# A minibinder for an IS3 family transposase

A tryptophan on a strand is the landmark of this site on an IS3 family transposase, set among helices carrying both greasy and charged side chains.

Target sequence: MIETSTSTYYYKPKKSRAERDKADADLRGKMENVQSTFPKSGYRTMKEYLARDYEITVNHKKIRRIMRKYGLMAEIKRAFVRTTDSEHGFAIYPNLLKGKLVTGINQVWVSDITYIRIQTGFVFLAVVIDLYSRKVVGWALSKRINNELTIAALNSAIEQRNPPEGCIHHSDRGVQYASHDYVNILKQHKFQISMSRSGNPYDNAFAESFMKTLKHEEVRLWEYETFNDVIERISYFIDEVYNKKRVHSGIGYLPPAEFEDLIKNRENAINRNNGQSGSSNNQPQTVQL

Starting binder: MLKEFLKIQAEVLEEQGVVFFNTGSQALKGMEKTYEMYKKTLNLSEKIKEKFEKFFEKYRKEE

Predicted structure:
Amino acid sequence: MIETSTSTYYYKPKKSRAERDKADADLRGKMENVQSTFPKSGYRTMKEYLARDYEITVNHKKIRRIMRKYGLMAEIKRAFVRTTDSEHGFAIYPNLLKGKLVTGINQVWVSDITYIRIQTGFVFLAVVIDLYSRKVVGWALSKRINNELTIAALNSAIEQRNPPEGCIHHSDRGVQYASHDYVNILKQHKFQISMSRSGNPYDNAFAESFMKTLKHEEVRLWEYETFNDVIERISYFIDEVYNKKRVHSGIGYLPPAEFEDLIKNRENAINRNNGQSGSSNNQPQTVQL
Amino acid sequence: MLKEFLKIQAEVLEEQGVVFFNTGSQALKGMEKTYEMYKKTLNLSEKIKEKFEKFFEKYRKEE
């Protein structure tokens, strides 16, 4: 019997077409599993989830190629939902965020309201988000869009975070954020009050980004029947999916909760070195507004 | 434990029209803080108060 070739056994041949197709299909399967949790992931966030969930590093050009090959590209039909009544007689506050450098947690909080359809009507959601970490730090649900809704979300955030004096609270100009009761709570806790300009979609972009994420990745994928359904699903989405697992490019592809743990550890190291001359090159990540 | 707490929260929403949540705390202490805030800010029915009290009695014993 003729030996086929000794040199074949010394070569490391390129992957065959069949081996490449199998590897592509295996990667597709992993990407589809990521998308079962994060259905609108683009190729850059997909790369991060593959590294986190499967401990593999894949070139984002390869991820993009696989996403195109198997139709996994994230395409979203936009819809506008109007949730703000900014025609009222209460005082309007200036936008304090323009040009601000944000260097840590509890420096700027942003707030917003949206609605969630259920079979019997609507439930309204108010959130308070730390701008630096992207973390939702307080939230509330109500059957009505009213002062109690926004106050409940704010009080929840204050109770959890105990923010230092001078934290900036930023919202749109809606009546619930401009009301005497809401403003009095902000003043009592020594917040600086900031509001978006009328009709400027960029002024509250971080809260709007969260609401867009919530709708595309949770609300539009489910049919809620009861208040219990909303509470269970939204509670899981905010606490387990968004805060603990969803990566954000603006904070180094970390989930908000993990990013905050990193910041707390960095702050503790700075405090241990409090008496040292400036030999430490610890510069926190900044957010340019 | 969390599912039972969230069911009581759903009853608060139905009765009172509003609920709030402490993010980042799934522990019993965070749930107790939520209940304390409800007692300060809402007029919960005795039925709902009993559900919270039985819930905390159950899970303090198990901890």
């Amino acid at each position: 019997m003729i030996e086929t070739s000794t040199s074949t056994y010394y070569y490391k041949p390129k992957k065959s077409r069949a081996e490449r197709d199998k590897a592509d299909a295996d990667l597709r399967g992993k990407m589809e599993n990521v998308q079962s949790t994060f259905p609108k992931s683009g190729y850059r966030t997909m790369k991060e989830y593959l590294a986190r969930d499967y401990e593999i590093t894949v070139n984002h050009k390869k991820i993009r190629r696989i996403m195109r090959k198997y139709g996994l590209m994230a395409e979203i039909k936009r819809a506008f939902v109007r949730t703000t009544d900014s025609e009222h007689g209460f005082a309007i506050y200036p936008n304090l965020l323009k040009g601000k450098l944000v260097t840590g947690i509890n420096q700027v909080w942003v707030s917003d309201i949206t609605y969630i359809r259920i079979q019997t009507g609507f439930v309204f959601l108010a959130v308070v988000i730390d701008l630096y970490s992207r973390k939702v730090v307080g939230w509330a649900l109500s059957k009505r869009i009213n002062n109690e809704l926004t106050i409940a979300a704010l009080n929840s955030a204050i109770e959890q975070r105990n923010p230092p004096e001078g934290c900036i609270h930023h919202s749109d100009r809606g009546v619930q954020y401009a009301s005497h009761d809401y403003v009095n709570i902000l003043k009592q806790h020594k917040f600086q009050i900031s509001m978006s300009r009328s009709g400027n979609p960029y002024d509250n972009a971080f809260a709007e980004s969260f609401m867009k994420t919530l709708k595309h990745e949770e609300v539009r994928l489910w049919e809620y029947e009861t208040f219990n359904d909303v509470i269970e699903r939204i509670s899981y989405f905010i606490d387990e999916v968004y805060n603990k697992k969803r990566v954000h490019s603006g904070i180094g592809y970390l989930p908000p909760a993990e990013f905050e743990d990193l910041i707390k550890n960095r702050e503790n190291a700075i405090n241990r070195n409090n008496g040292q001359s400036g030999s430490s090159n610890n510069q926190p990540q900044t957010v340019q507004l | 434990m969390l599912k039972e707490f969230l069911k009581i929260q759903a009853e608060v929403l139905e009765e009172q029209g509003v609920v709030f949540f402490n993010t980042g705390s799934q522990a019993l202490k965070g749930m107790e803080k939520t209940y304390e805030m409800y007692k300060k800010t809402l007029n919960l029915s005795e039925k709902i108060k009993e559900k919270f009290e039985k819930f905390f009695e159950k899970y303090r014993k198990e901890e």

All structures and binding changes here are computer predictions rather than observations. The 63-residue binder lays its first helix against the target's Phe227 and Ile231, and a short strand alongside Trp139 to Ser142. Residues numbered above 100 are the target's; the others named are the binder's. Each mutant is made from, and compared with, the best design so far, called the reference.

1. Q: What is the net effect of aspartate in place of Val18 and arginine in place of Thr23? A: A large predicted loss in binding. Val18, on the strand, rests against Ser142, while loop residue Thr23 hydrogen-bonds to Gln160 and the backbone of Val136 and Val137. The mutant cannot be placed reliably, and neither replacement can be singled out.

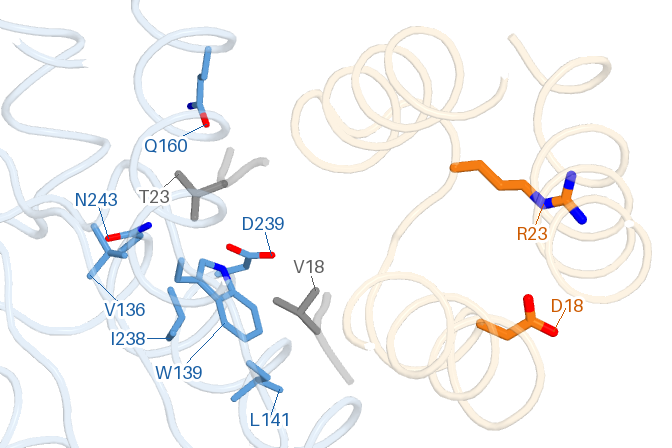
Arginine in place of Thr23 and aspartate in place of Val18, overlaid on the earlier pose, with old side chains gray, new ones orange and target residues, including Trp139 and Gln160, blue. Here and below, any dashes link polar atoms that lie close in one sampled model; the discussion ignores those that don't recur across predictions.

2. Q: Does glutamate in place of Thr23 make the binder stick better? A: Yes, predicted binding improves, and this becomes the reference. Glutamate gives up threonine's side-chain hydrogen bonds but forms a salt bridge with Lys135, while Asn22 gains a hydrogen bond to Gln160. Pairing opposite charges seems worth the trade.

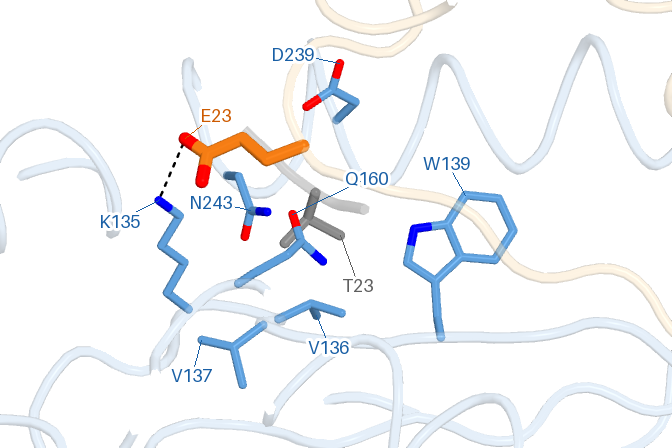
Glutamate in place of Thr23, with Lys135 and Gln160.

3. Q: Does methionine in place of Phe20 leave the target bound more firmly? A: No, less firmly, by prediction. On the strand, phenylalanine covers Ala140, Ala152 and Ser156; methionine reaches only the alanines. A flat ring probably suits these small residues better than a flexible chain.

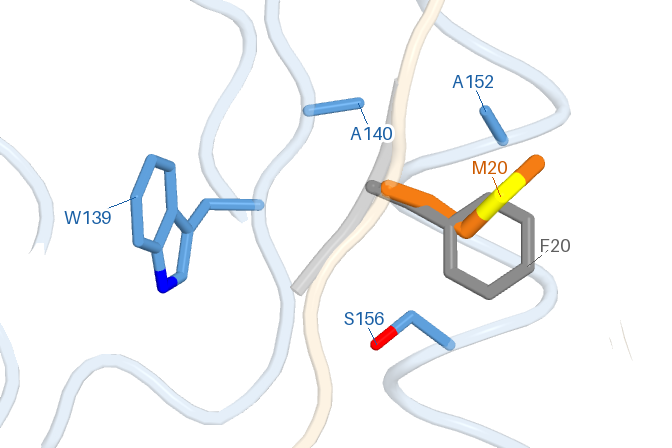
Methionine in place of Phe20, with Ala140, Ala152 and Ser156.

4. Q: How does predicted affinity change with tyrosine in place of Phe21? A: It falls sharply. Just past the strand, Phe21 nestles against Trp139, Leu141 and Ile231. Tyrosine touches Trp139 and Ser235, losing the other two and the backbone hydrogen bond with Trp139. Its hydroxyl may be unwelcome in this greasy pocket.

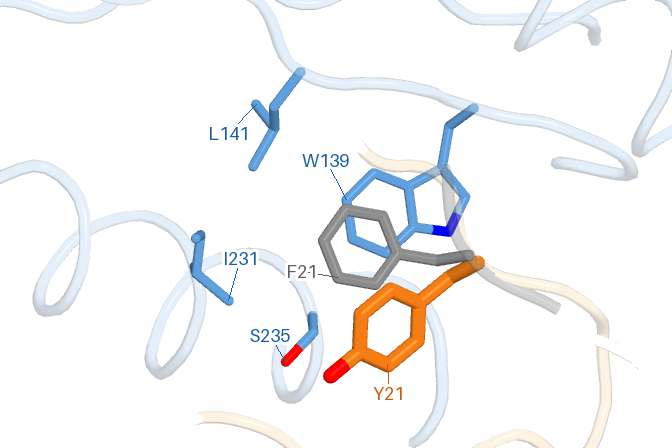
Tyrosine in place of Phe21, with Trp139, Leu141, Ile231 and Ser235.

5. Q: What is the net effect of arginine in place of Lys7 and leucine in place of Phe55? A: A gain in computed binding, and both are carried forward. Either side chain at position 7, in the first helix, only grazes Asn228, and position 55, in the third, makes no lasting target contact. The contacts do not explain this gain.

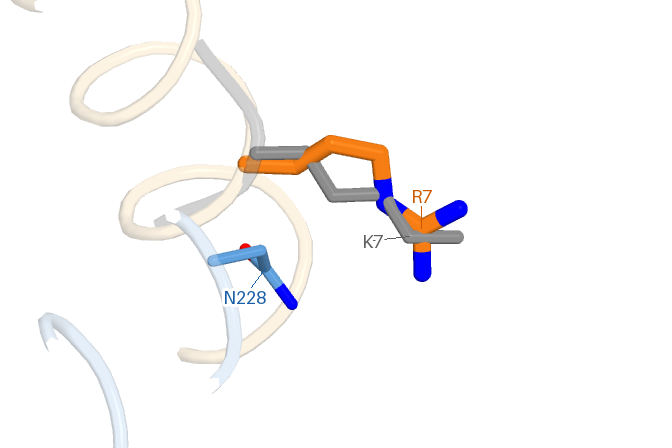
Arginine in place of Lys7, with Asn228.

6. Q: Do glutamine in place of Glu14 and methionine in place of Phe20 improve binding? A: No, predicted binding worsens. Glu14, in the first helix, holds Lys143 by a salt bridge and a backbone hydrogen bond; both disappear. Methionine touches only Ala152. Since methionine already hurts alone, glutamine's share is unclear.

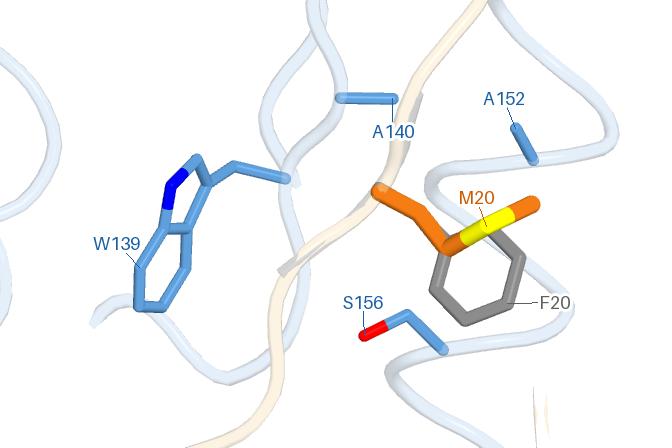
Methionine in place of Phe20, with Trp139, Ala140 and Ala152.

7. Q: Is the target held more firmly with glutamine in place of Glu14 and glycine in place of Glu23? A: No, far less firmly in the model. The salt bridges to Lys143 and Lys135 both vanish, and Asn22 loses hydrogen bonds to Ser156 and Gln160. Glycine may also slacken the loop.

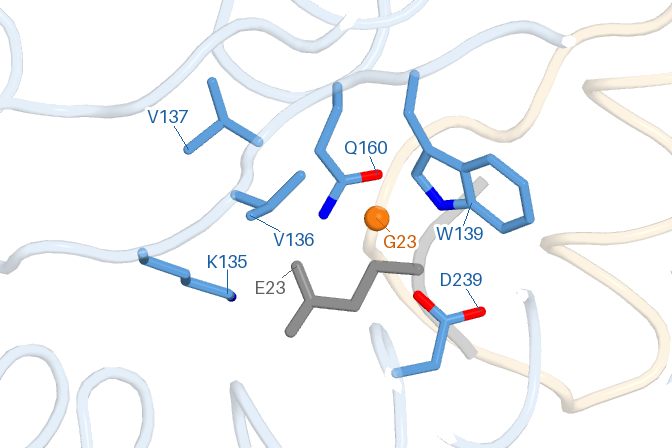
Glycine in place of Glu23, with Lys135, Trp139 and Gln160.

8. Q: What happens to predicted affinity with glutamine in place of Glu14 and tyrosine in place of Phe52? A: It drops steeply. Gln14 merely brushes Lys143 and Phe227, and Phe21 loses its backbone bond with Trp139. Position 52, in the third helix, has no steady hold on the target either way, so any effect there is presumably indirect.

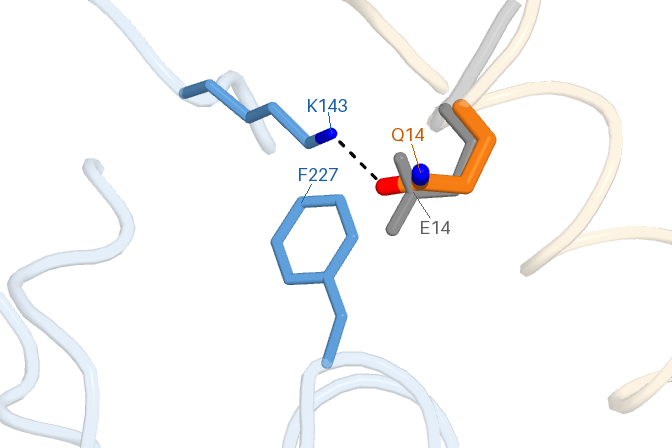
Glutamine in place of Glu14, with Lys143 and Phe227.

9. Q: What is the net result of alanine in place of Glu14 and tyrosine in place of Phe20? A: A large loss in modelled binding. Alanine keeps the backbone bond to Lys143 but cannot form the salt bridge. Tyrosine retains phenylalanine's partners, though Asn22 loses its bond to Gln160. Either replacement could be responsible.

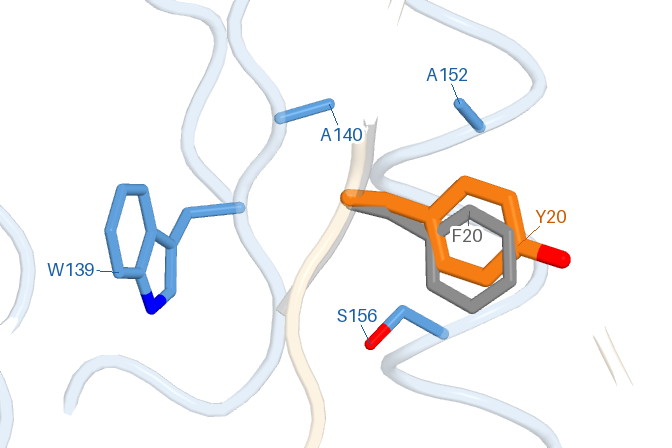
Tyrosine in place of Phe20, with Ala140, Ala152 and Ser156.

10. Q: Does histidine in place of Phe20 make the binder stick better? A: No, binding is predicted to worsen. Histidine meets the same three residues, but the bond from Asn22 to Gln160 goes. Taken with methionine, this suggests the patch prefers a side chain both aromatic and nonpolar.

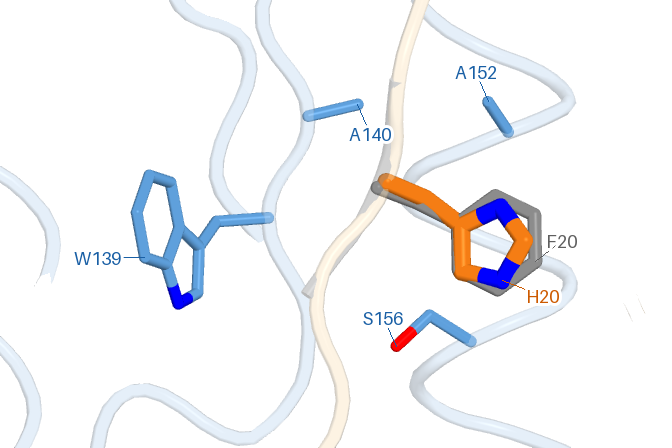
Histidine in place of Phe20, with Ala140, Ala152 and Ser156.

11. Q: Is the grip firmer with alanine in place of Val18 and glutamine in place of Glu23? A: No, the expected grip is far weaker. In the reference, Val18 touches Ser142 and Glu148, and Glu23 pairs with Lys135. No dependable pose emerges for the mutant, so lost bulk and lost charge are only plausible causes.

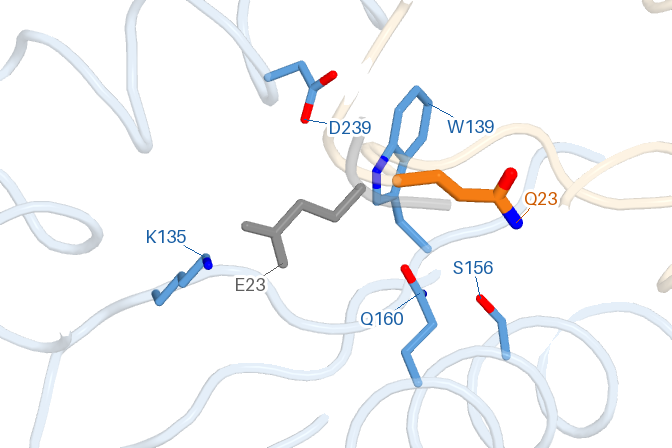
Glutamine in place of Glu23, overlaid on the earlier pose, with Lys135 and Gln160.

12. Q: How does predicted affinity respond to alanine in place of Gly17 and leucine in place of Glu23? A: It falls a long way. Gly17, in the loop before the strand, bonds through its backbone to Ser142 and Lys143. Alanine might strain that turn, and leucine cannot pair with Lys135, but the mutant's pose is too uncertain to tell.

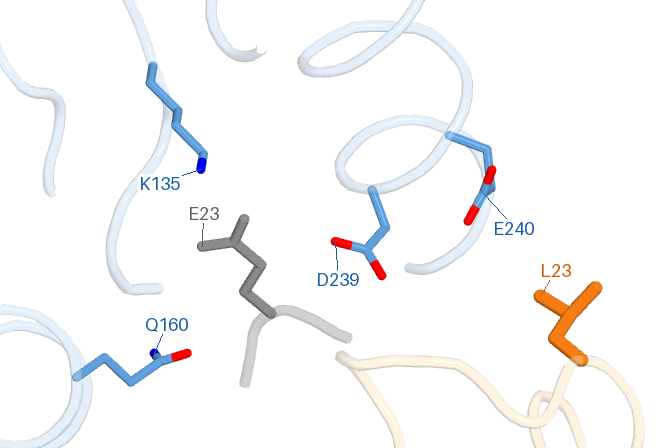
Leucine in place of Glu23, overlaid on the earlier pose, with Lys135 and Gln160.

13. Q: What is the net effect of glutamine in place of Glu14 and lysine in place of Glu23? A: A large predicted loss in binding. Both salt bridges go, and Lys23 brings its positive charge near Lys135. Repulsion probably adds to the cost.

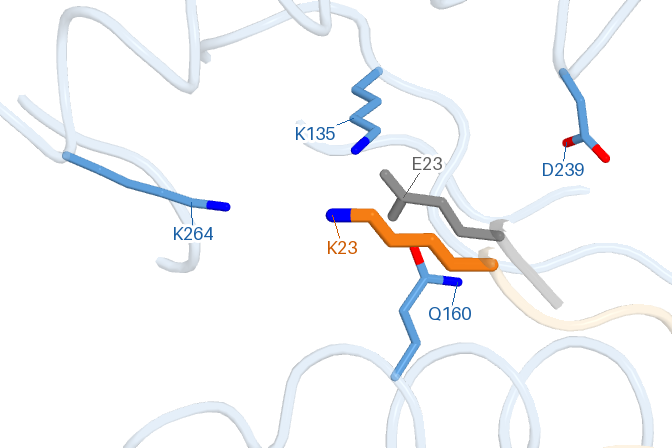
Lysine in place of Glu23, with Lys135 and Gln160.

14. Q: Do tyrosine in place of Leu6 and alanine in place of Gly24 help the binder stick? A: Yes, computed binding improves, and this becomes the reference. In the first helix, tyrosine keeps leucine's contacts with Ile231 and Glu232 and adds Ser235, while Arg7 gains a backbone bond to Asn228. Position 24 makes no lasting contact, though alanine may steady the loop. Neither replacement is tested alone.

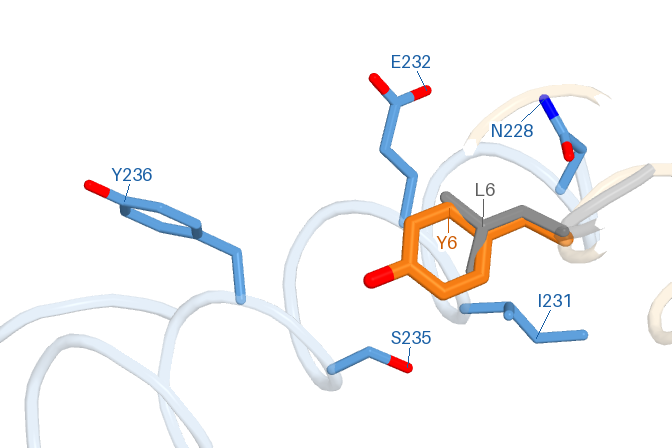
Tyrosine in place of Leu6, with Ile231, Glu232 and Ser235.

15. Q: Is the target bound more firmly with valine in place of Lys3 and methionine in place of Leu13? A: No, much less firmly, by prediction. Both lie in the first helix. Valine forfeits a salt bridge with Glu232; methionine keeps Leu141, Ser142 and Phe227 and adds Lys143. The lost charge pair is a likely cause, though methionine may also fit less well.

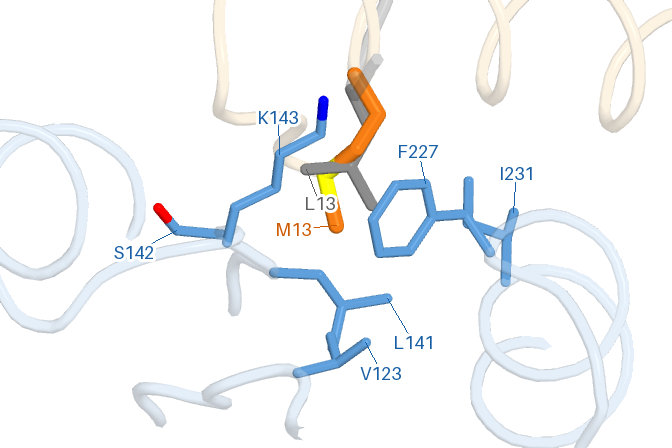
Methionine in place of Leu13, with Leu141, Ser142, Lys143 and Phe227.

16. Q: Where does predicted affinity go with valine in place of Glu14 and tryptophan in place of Gln26? A: Sharply down. Valine preserves glutamate's contacts in this reference, with Lys143 and Phe227. In the loop, Gln26 hydrogen-bonds to Glu240 and Lys244, whereas tryptophan only leans on Glu240. Losing those bonds may matter, as may valine's poor fit to helices.

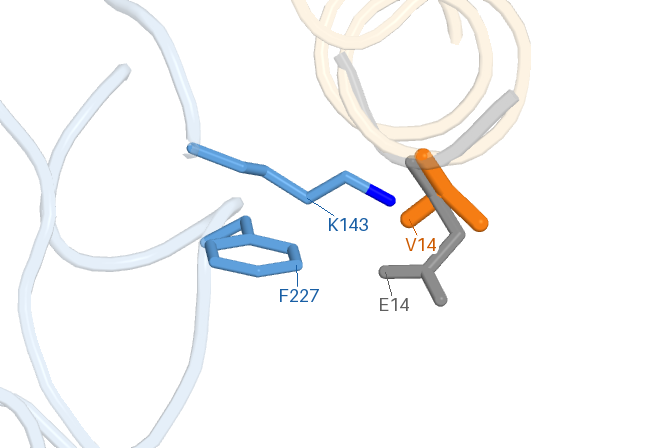
Valine in place of Glu14, with Lys143 and Phe227.

The best design is mutant 14, carrying Tyr6, Arg7, Glu23, Ala24 and Leu55. Its modelled interface is confident, and it is predicted to bind far better than the start.

Final sequence: MLKEFYRIQAEVLEEQGVVFFNEASQALKGMEKTYEMYKKTLNLSEKIKEKFEKLFEKYRKEE

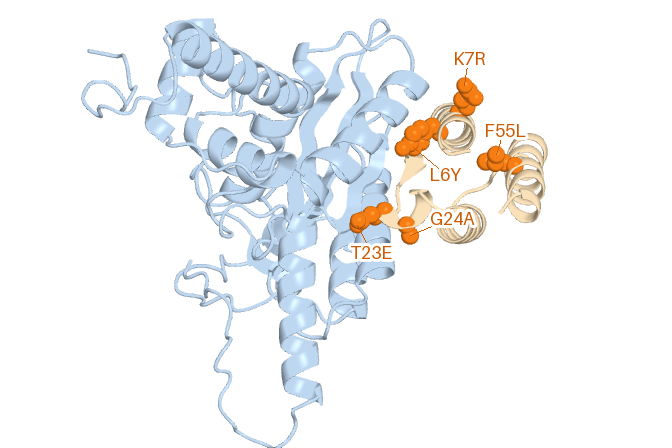
The final complex, target pale blue and binder pale orange, with side chains that differ from the start as orange spheres.

What, then, does this target want? The predictions favor backbone pairing from Gly17, Val19 and Phe21 to the target's Lys143, Leu141 and Trp139, with nonpolar rings alongside: Phe20 over Ala140 and Ala152, and Phe21 against Trp139. They favor a helix presenting bulky Tyr6 to Ile231 and Leu13 to Phe227. Around this core they favor polar partners, most clearly Glu23 for Lys135 and, on evidence from paired replacements only, Lys3 for Glu232, Glu14 near Lys143, and Gln26 for Glu240 and Lys244. They disfavor polar rings at positions 20 and 21, a flexible chain at 20, and removing or reversing the negative charge at 23.